User: The target is (2E)-enoyl-[ACP] glycyltransferase from Actinomycetes, possibly just one domain of it.

Target sequence: MPAPEEEHALRFGEDAELLDRVLRPYREHCKYLKSAVVTASTDPDTAPLTARCEFEIPESCYIDDTGHFNAVEFNICYNQMFYYVAAKAVLEKAAEPYAQWTMDDYWRRQLPNILITDFRSSFRRAMHGKRFYGEISFTRIHQRGSLLINDTRCRYWDDGTGDCRGEVKVVITDAPAVG

Starting minibinder, 94 residues: GFKFFEEAKGIDSMNNAEKIAAAKEMLKELRGYKPGELSEETLRKVIAYSTEKIAQVRAKLEAGDGADDDDLEELLEIFEISRVKANELLRHRQ

Predicted structure:
């Protein structure tokens, strides 16, 4: 999210209960997202939803420790950010069409219906993967029939020179009819 | 005062670019209000208006040949944001 007019953006505090519920399907050692602060904007020239996030990966879930953030971890962290922000948007009615969903609509769809259709990542500068930060921006949200299309961008960085970025399109299938 | 509905009066006769510009100005005005400054009655009228416009634009998207889809989707998005904002103002009027 570019530096929005802070007076016109709504910042939601951390929601540990929601985060716990979003991450419930994950194995305990694969729960990488530790906090997220969602900001919603009603400025038509600004991303409707953005979140600043903190991550910890004390050990890899699938390979011996490489000492750096890798593409598998990038994807897992991305999915966790996306899930949390979408869930929060439903809960807080923060952006259309999520504002018309119930939380039951969201929970039914989190696992079977949220599909990445395009995923581009760039590992510009290596970063250690133990503790780091991320950001996701939903740059456009639009629905065509039963398909809810989310254009997103993300970035990860650490306390050094680490810099990883992504552009990801996510389609939610069987989205509820909206009025 | 609140001029949202004055701007709305001419919108149906505009071309798509003009509709988008007018809808953005209507949203910009709405976004300038704090909770409690607009009455519940006014906010419910904004919600109802936005809901009707959303339905109209969705119908055009379904019936059309795709030539205007980019403009119609942008217009849809602006009215959806207007509805979100009006509901936000209504929920926080206290």
């Amino acid at each position: 999210m570019p530096a929005p007019e802070e007076e016109h953006a709504l910042r939601f505090g951390e929601d540990a209960e929601l985060l716990d519920r979003v991450l419930r399907p994950y194995r305990e050692h694969c729960k990488y997202l530790k906090s997220a602060v969602v900001t919603a904007s009603t400025d038509p020239d600004t991303a409707p939803l953005t979140a600043r996030c903190e991550f910890e990966i004390p050990e890899s879930c699938y390979i011996d420790d490489t000492g750096h953030f890798n593409a598998v971890e990038f994807n897992i962290c991305y999915n966790q950010m996306f899930y949390y922000v979408a869930a929060k948007a439903v809960l807080e009615k923060a952006a259309e069409p999520y504002a018309q969903w119930t939380m039951d609509d969201y929970w039914r769809r989190q696992l079977p219906n949220i599909l990445i259709t395009d995923f581009r990542s760039s590992f510009r500068r290596a970063m250690h993967g133990k503790r780091f930060y991320g950001e996701i921006s939903f740059t456009r949200i639009h629905q065509r029939g039963s398909l809810l299309i989310n254009d997103t961008r993300c970035r990860y960085w650490d306390d050094g020179t680490g810099d990883c970025r992504g552009e990801v399109k996510v389609v939610i299938t069987d989205a509820p009819a909206v009025g | 005062g609140f001029k949202f509905f004055e701007e709305a009066k001419g919108i149906d006769s505009m071309n798509n670019a003009e509709k988008i510009a007018a809808a953005k100005e209507m949203l910009k005005e709405l976004r300038g209000y704090k909770p409690g400054e607009l009455s519940e009655e006014t906010l419910r009228k904004v919600i109802a208006y936005s809901t009707e416009k959303i339905a109209q634009v969705r119908a055009k998207l379904e019936a059309g040949d795709g030539a205007d889809d980019d403009d119609l989707e942008e217009l849809l998005e602006i009215f959806e944001i207007s509805r979100v904002k009006a509901n936000e103002l209504l929920r926080h009027r206290q």

Where does the binder sit?

Expert: Its first and third helices face a site that includes the target's T42–D45 loop, K93–E96 stretch and R140. Every structure and binding outcome here is computed, and none is measured.

User: Could the binder substitution K85→T boost predicted affinity?

Expert: No, it likely reduces binding. K85, in helix 3, rests against target T42, and with threonine the binder has no reliable modelled placement. A short, branched side chain may lack the reach or suit the helix poorly. The starting design stays.

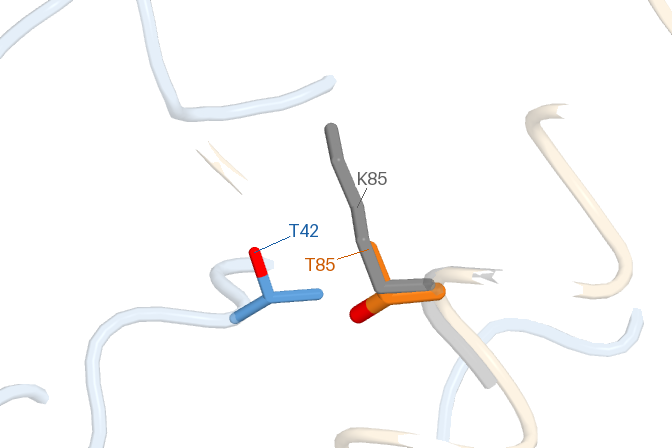
K85→T is overlaid on the earlier pose near T42, with the old side chain gray, the new one orange and the target blue. In every panel, a dashed line is a polar contact in that particular model; a bond that most other predictions lack is treated as absent in the text.

User: Do R31→Q, V46→M and E88→F improve binding?

Expert: No, predicted binding worsens. R31, in helix 1, hydrogen-bonds to target T42, while binder E88 only grazes the target and V46 makes no lasting contact. The mutant's placement is uncertain, so losing the arginine is only a plausible cause.

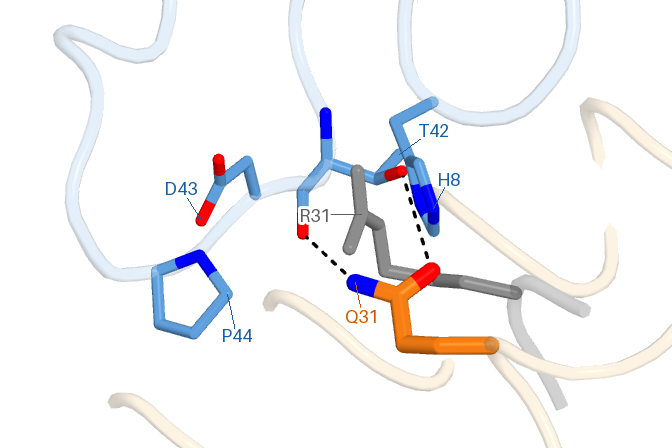
R31→Q is shown with target H8, T42, D43 and P44.

User: Is it true that R31→Q, V84→S and E88→R would leave binding unaffected?

Expert: No, binding is expected to drop, and no dependable pose emerges. Besides changing R31, this mutant puts a small polar serine where V84, in helix 3, lies against target A95 and E96. Any of the substitutions could contribute.

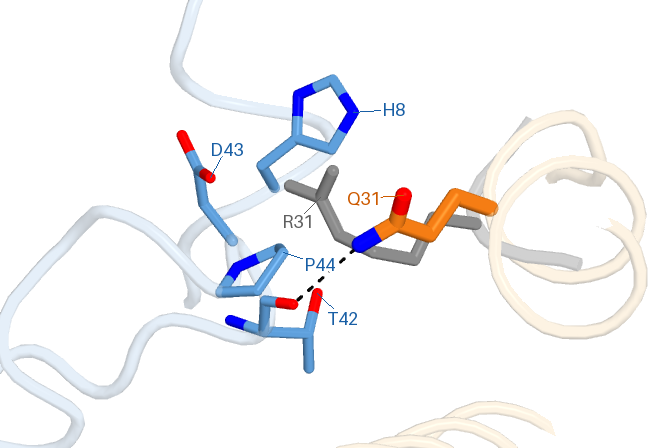
R31→Q appears beside target H8 and T42–P44.

User: Could V46→M with V84→L strengthen binding?

Expert: No, it likely weakens it. Leucine keeps position 84 hydrophobic but may fit poorly against target A95 and E96. Without a trustworthy pose, I can't separate that from an effect of methionine in the binder's helix 2.

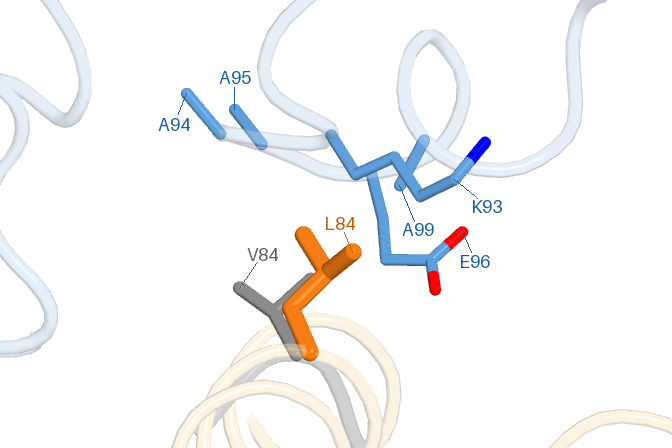
V84→L is overlaid on the earlier pose beside target K93–E96 and A99.

User: Do E74→Y and E88→Y improve binding?

Expert: Yes, predicted binding improves greatly, making this the best design so far. Both helix 3 glutamates hardly reach the target. Now Y74 lies against target P44 and hydrogen-bonds to D45, while Y88 meets target L10. Aromatic rings plausibly cover proline and leucine better than charged carboxylates do, though neither substitution is tested alone.

The binder also shifts. Its I78 reaches target P44, V84 gains target A94, and R91 bonds to the backbone of target E92. Binder E73 and E77 lose salt bridges to target R144 and R140, respectively.

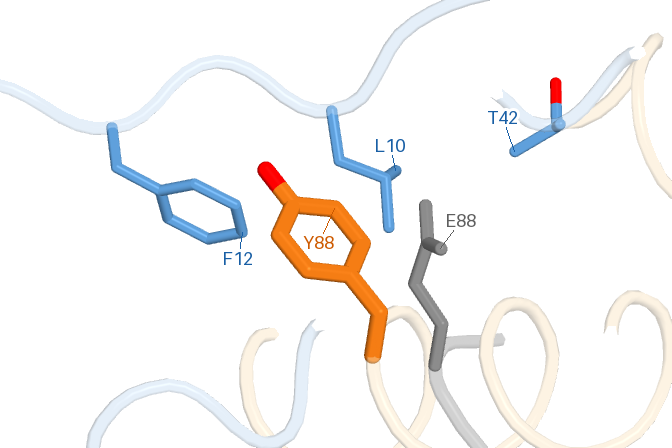
E88→Y is shown with target L10, F12 and T42.

User: With both tyrosines carried forward, would L27→W and R58→W leave binding unaffected?

Expert: No, predicted binding falls sharply. L27 in helix 1 contacts target P44, and R58 in helix 2 contacts target V178. Bulky tryptophans may crowd these spots, but the mutant has no convincing pose to confirm it.

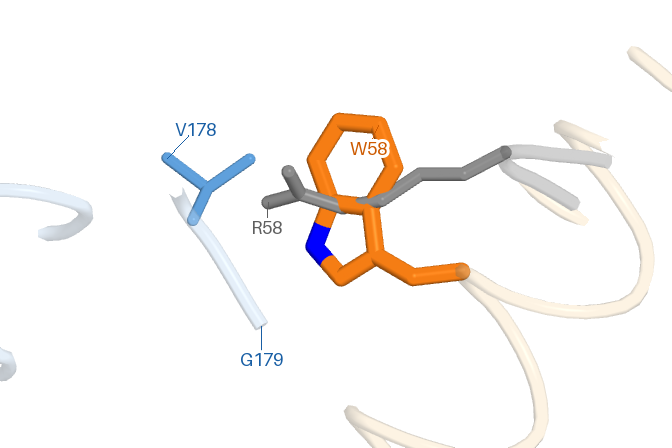
R58→W appears with target V178 and G179.

User: Could E80→Q, I81→T and V84→N boost affinity?

Expert: No, they likely reduce it severely, and the binder's placement becomes uncertain. In the best design so far, E80 lies against target E96, I81 against target T42 and P44, and V84 against target A94–E96. Making positions 81 and 84 polar probably spoils the hydrophobic middle of helix 3's binding face.

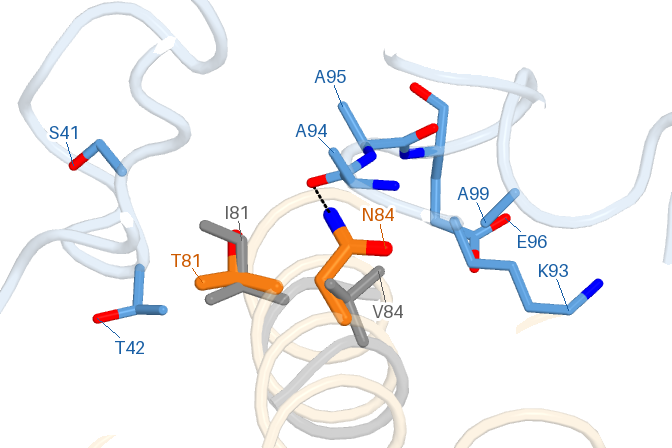
V84→N and I81→T are shown with target S41, T42, K93–E96 and A99.

User: Does K24→N with I78→F improve binding?

Expert: No, modelled binding gets worse. K24, in helix 1, forms a salt bridge with target D45, which the shorter, neutral asparagine cannot replace. F78 still touches target P44, but binder L27 no longer does. These losses may outweigh a new salt bridge between binder R91 and target E92.

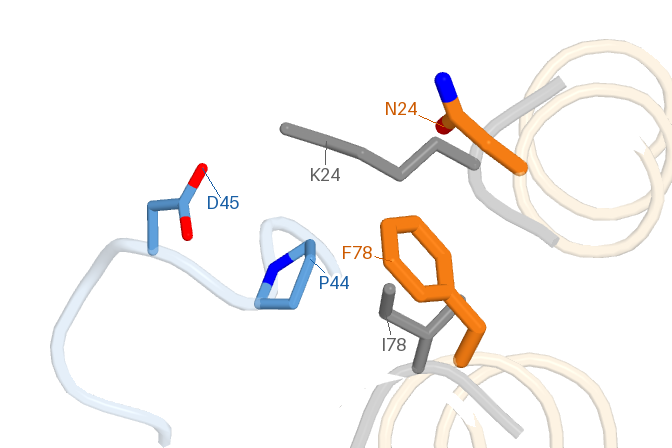
I78→F and K24→N appear with target P44 and D45.

User: Is it true that E77→R would leave binding unaffected?

Expert: No, binding is predicted to rise, and R77 joins the best design so far. Glutamate at this helix 3 position only brushes target P44. Arginine lies against target P44 and P48 and hydrogen-bonds to the backbone of D43 and T46. Its length and hydrogen-bond donors probably suit the loop's carbonyl oxygens, to which a carboxylate has nothing to donate.

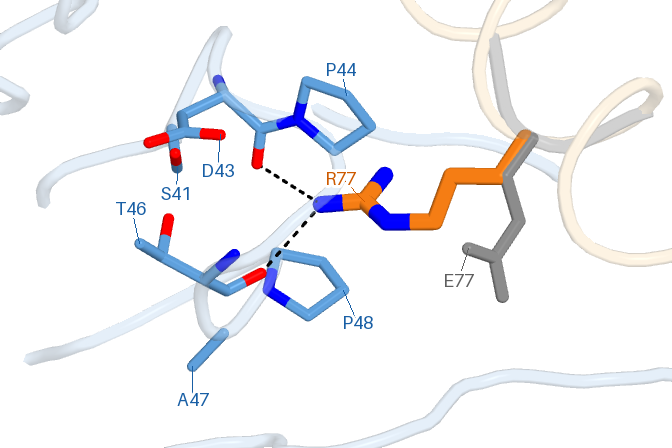
E77→R is shown with target D43, P44, T46 and P48.

User: Could E80→K, Y88→R and R91→Q boost affinity from there?

Expert: No, they likely cut it sharply. K80 still contacts target E96, and R88 keeps target L10 and F12 while bonding to the E92 backbone. Q91, however, loses arginine's bond to that backbone and scarcely reaches target K93, and binder V84 loses target A94. The shorter side chain at 91 and a charge beside hydrophobic target residues may both hurt.

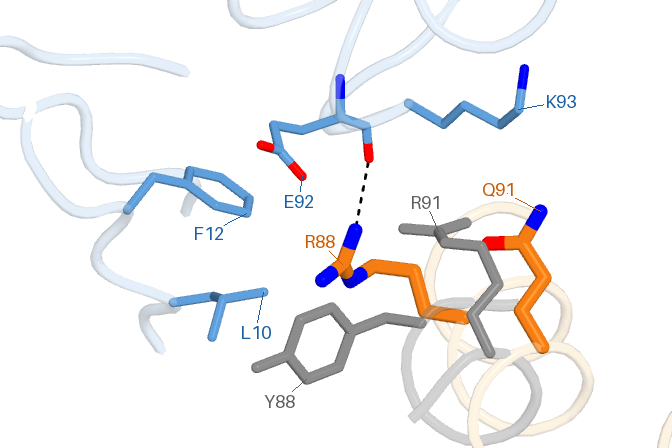
Y88→R and R91→Q appear with target L10, F12, E92 and K93.

User: Do E73→M and V84→A improve binding?

Expert: No, predicted binding is far worse. M73, in helix 3, gives up the salt bridge to target R140, and A84 only skims the surface that valine covers. Binder E80 also ends up near the like-charged target E96. Lost attraction, looser packing and repulsion could all contribute.

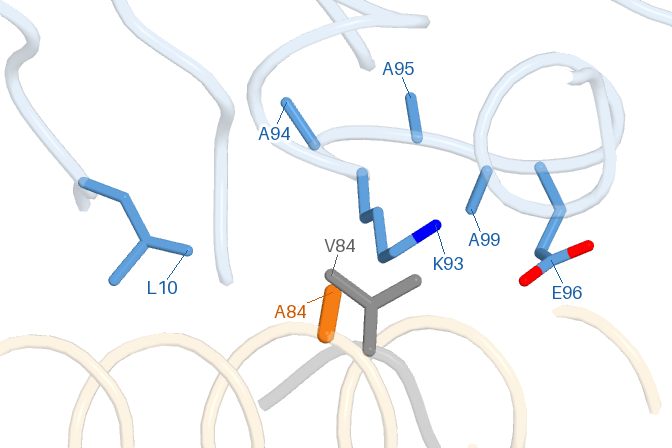
V84→A is shown with target L10, K93–E96 and A99.

User: Would A21→Q and M26→F leave binding unaffected?

Expert: Yes, predicted binding is essentially unchanged. Neither helix 1 position holds a lasting target contact before or after. Binder R31 gains a hydrogen bond to target H8 without evident benefit, and the substitutions are not kept.

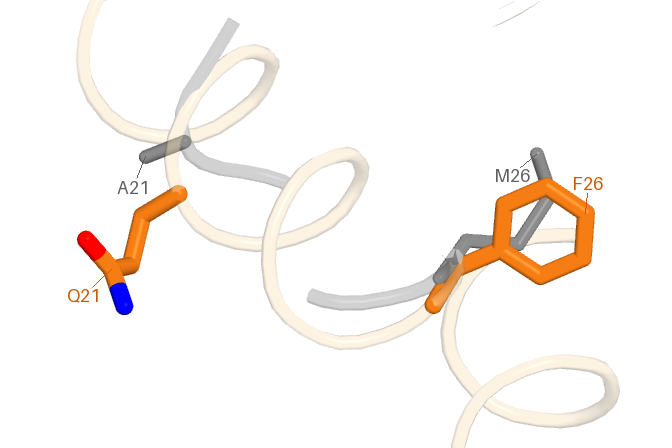
A21→Q and M26→F are shown with no target residue close enough to draw.

User: Could R31→Q, Q56→E and I78→M strengthen binding?

Expert: No, they likely weaken it. Q31 keeps arginine's bond to the target T42 backbone and also bonds to H8, M78 still meets target P44, and position 56 in helix 2 has no stable contact either way. Those contacts don't explain the drop. The cost may lie elsewhere: binder R58 loses its bond to the target G179 backbone, and R91 leaves target K93.

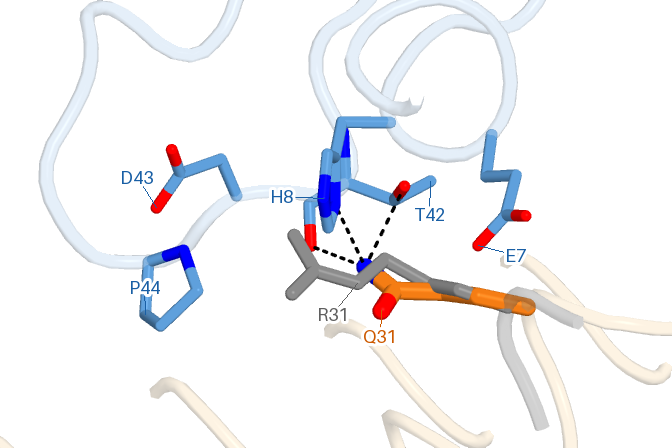
R31→Q appears with target E7, H8 and T42–P44.

User: Do E6→Y, R31→Q and R91→K improve binding?

Expert: No, computed binding worsens. Binder loop position 6 stays out of the interface, and Q31 again bonds to target T42. K91 forms a salt bridge with target E92, replacing arginine's backbone bond and its contact with target K93, while binder V84 loses target E96. Charge alone may be insufficient at 91, although R31→Q could also be responsible.

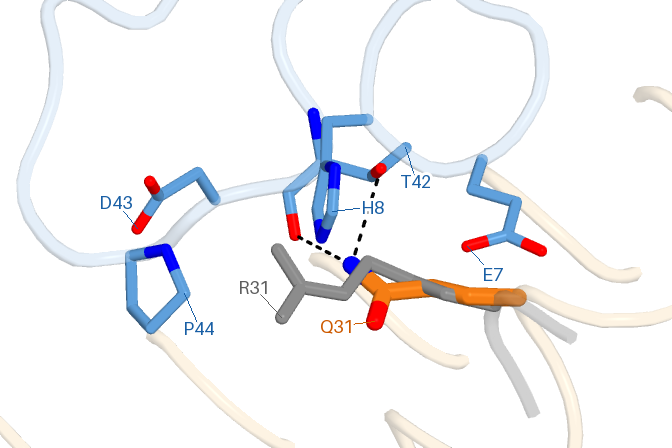
R31→Q is shown near target E7, H8, T42, D43 and P44.

User: Is it true that K34→F, E80→Q and K85→L would leave binding unaffected?

Expert: No, binding is expected to rise, and all three are kept. L85 settles against target T42, which lysine only grazes in the best design so far. Leucine offers more nonpolar surface than threonine and favors a helix, which may explain their different outcomes. Q80 keeps the contact with target E96 without a like charge, and loop position 34 makes no lasting contact before or after. No substitution can take sole credit.

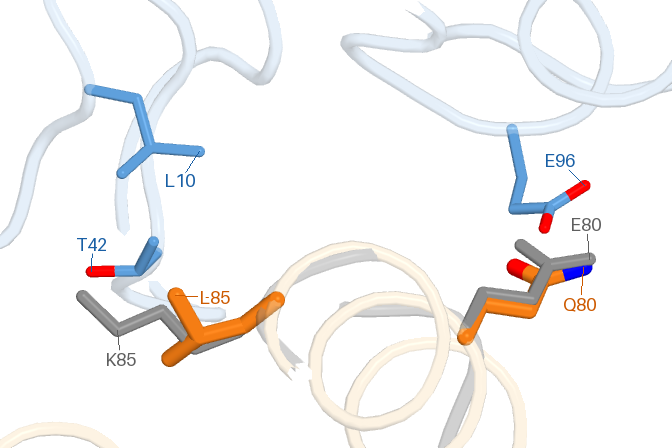
K85→L and E80→Q appear with target L10, T42 and E96.

User: Which design is best overall?

Expert: The one carrying K34→F, E74→Y, E77→R, E80→Q, K85→L and E88→Y, which is predicted to bind far better than the start, with a confidently modelled interface.

Final sequence: GFKFFEEAKGIDSMNNAEKIAAAKEMLKELRGYFPGELSEETLRKVIAYSTEKIAQVRAKLEAGDGADDDDLEYLLRIFQISRVLANYLLRHRQ

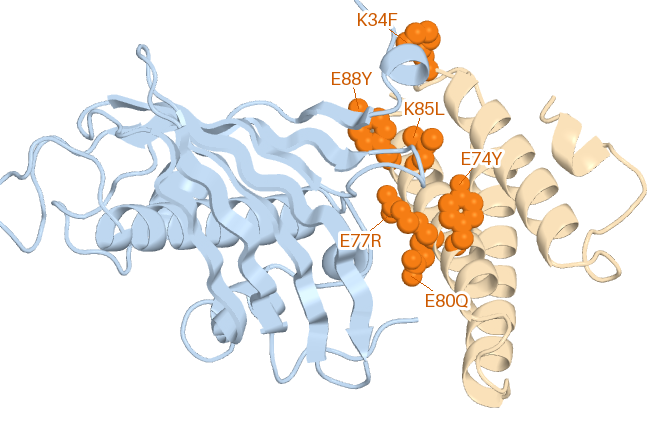
The final complex shows the target in pale blue, the binder in pale orange and side chains that differ from the start as orange spheres.

User: What does this target want from a binder?

Expert: The predictions favor a helix 3 face with a hydrophobic middle: I78, I81 and L85 against target P44 and T42, and V84 against target A94–E96. Tyrosines flank it, with Y74 at target P44 and D45, and Y88 at target L10.

Around that face, they favor arginines that reach the target's backbone: binder R31 to T42, R58 to V178 and G179, R77 to T46, and R91 to E92. Binder E73 and R83 pair with the opposite charges of target R140 and E96, with neutral Q80 alongside.

They disfavor threonine at binder position 85. Mutants that replace V84, make I81 polar, shorten R31 or R91, remove the charge of K24 or E73, or put tryptophans at 27 and 58 also fare worse, though those warnings all come from combined substitutions.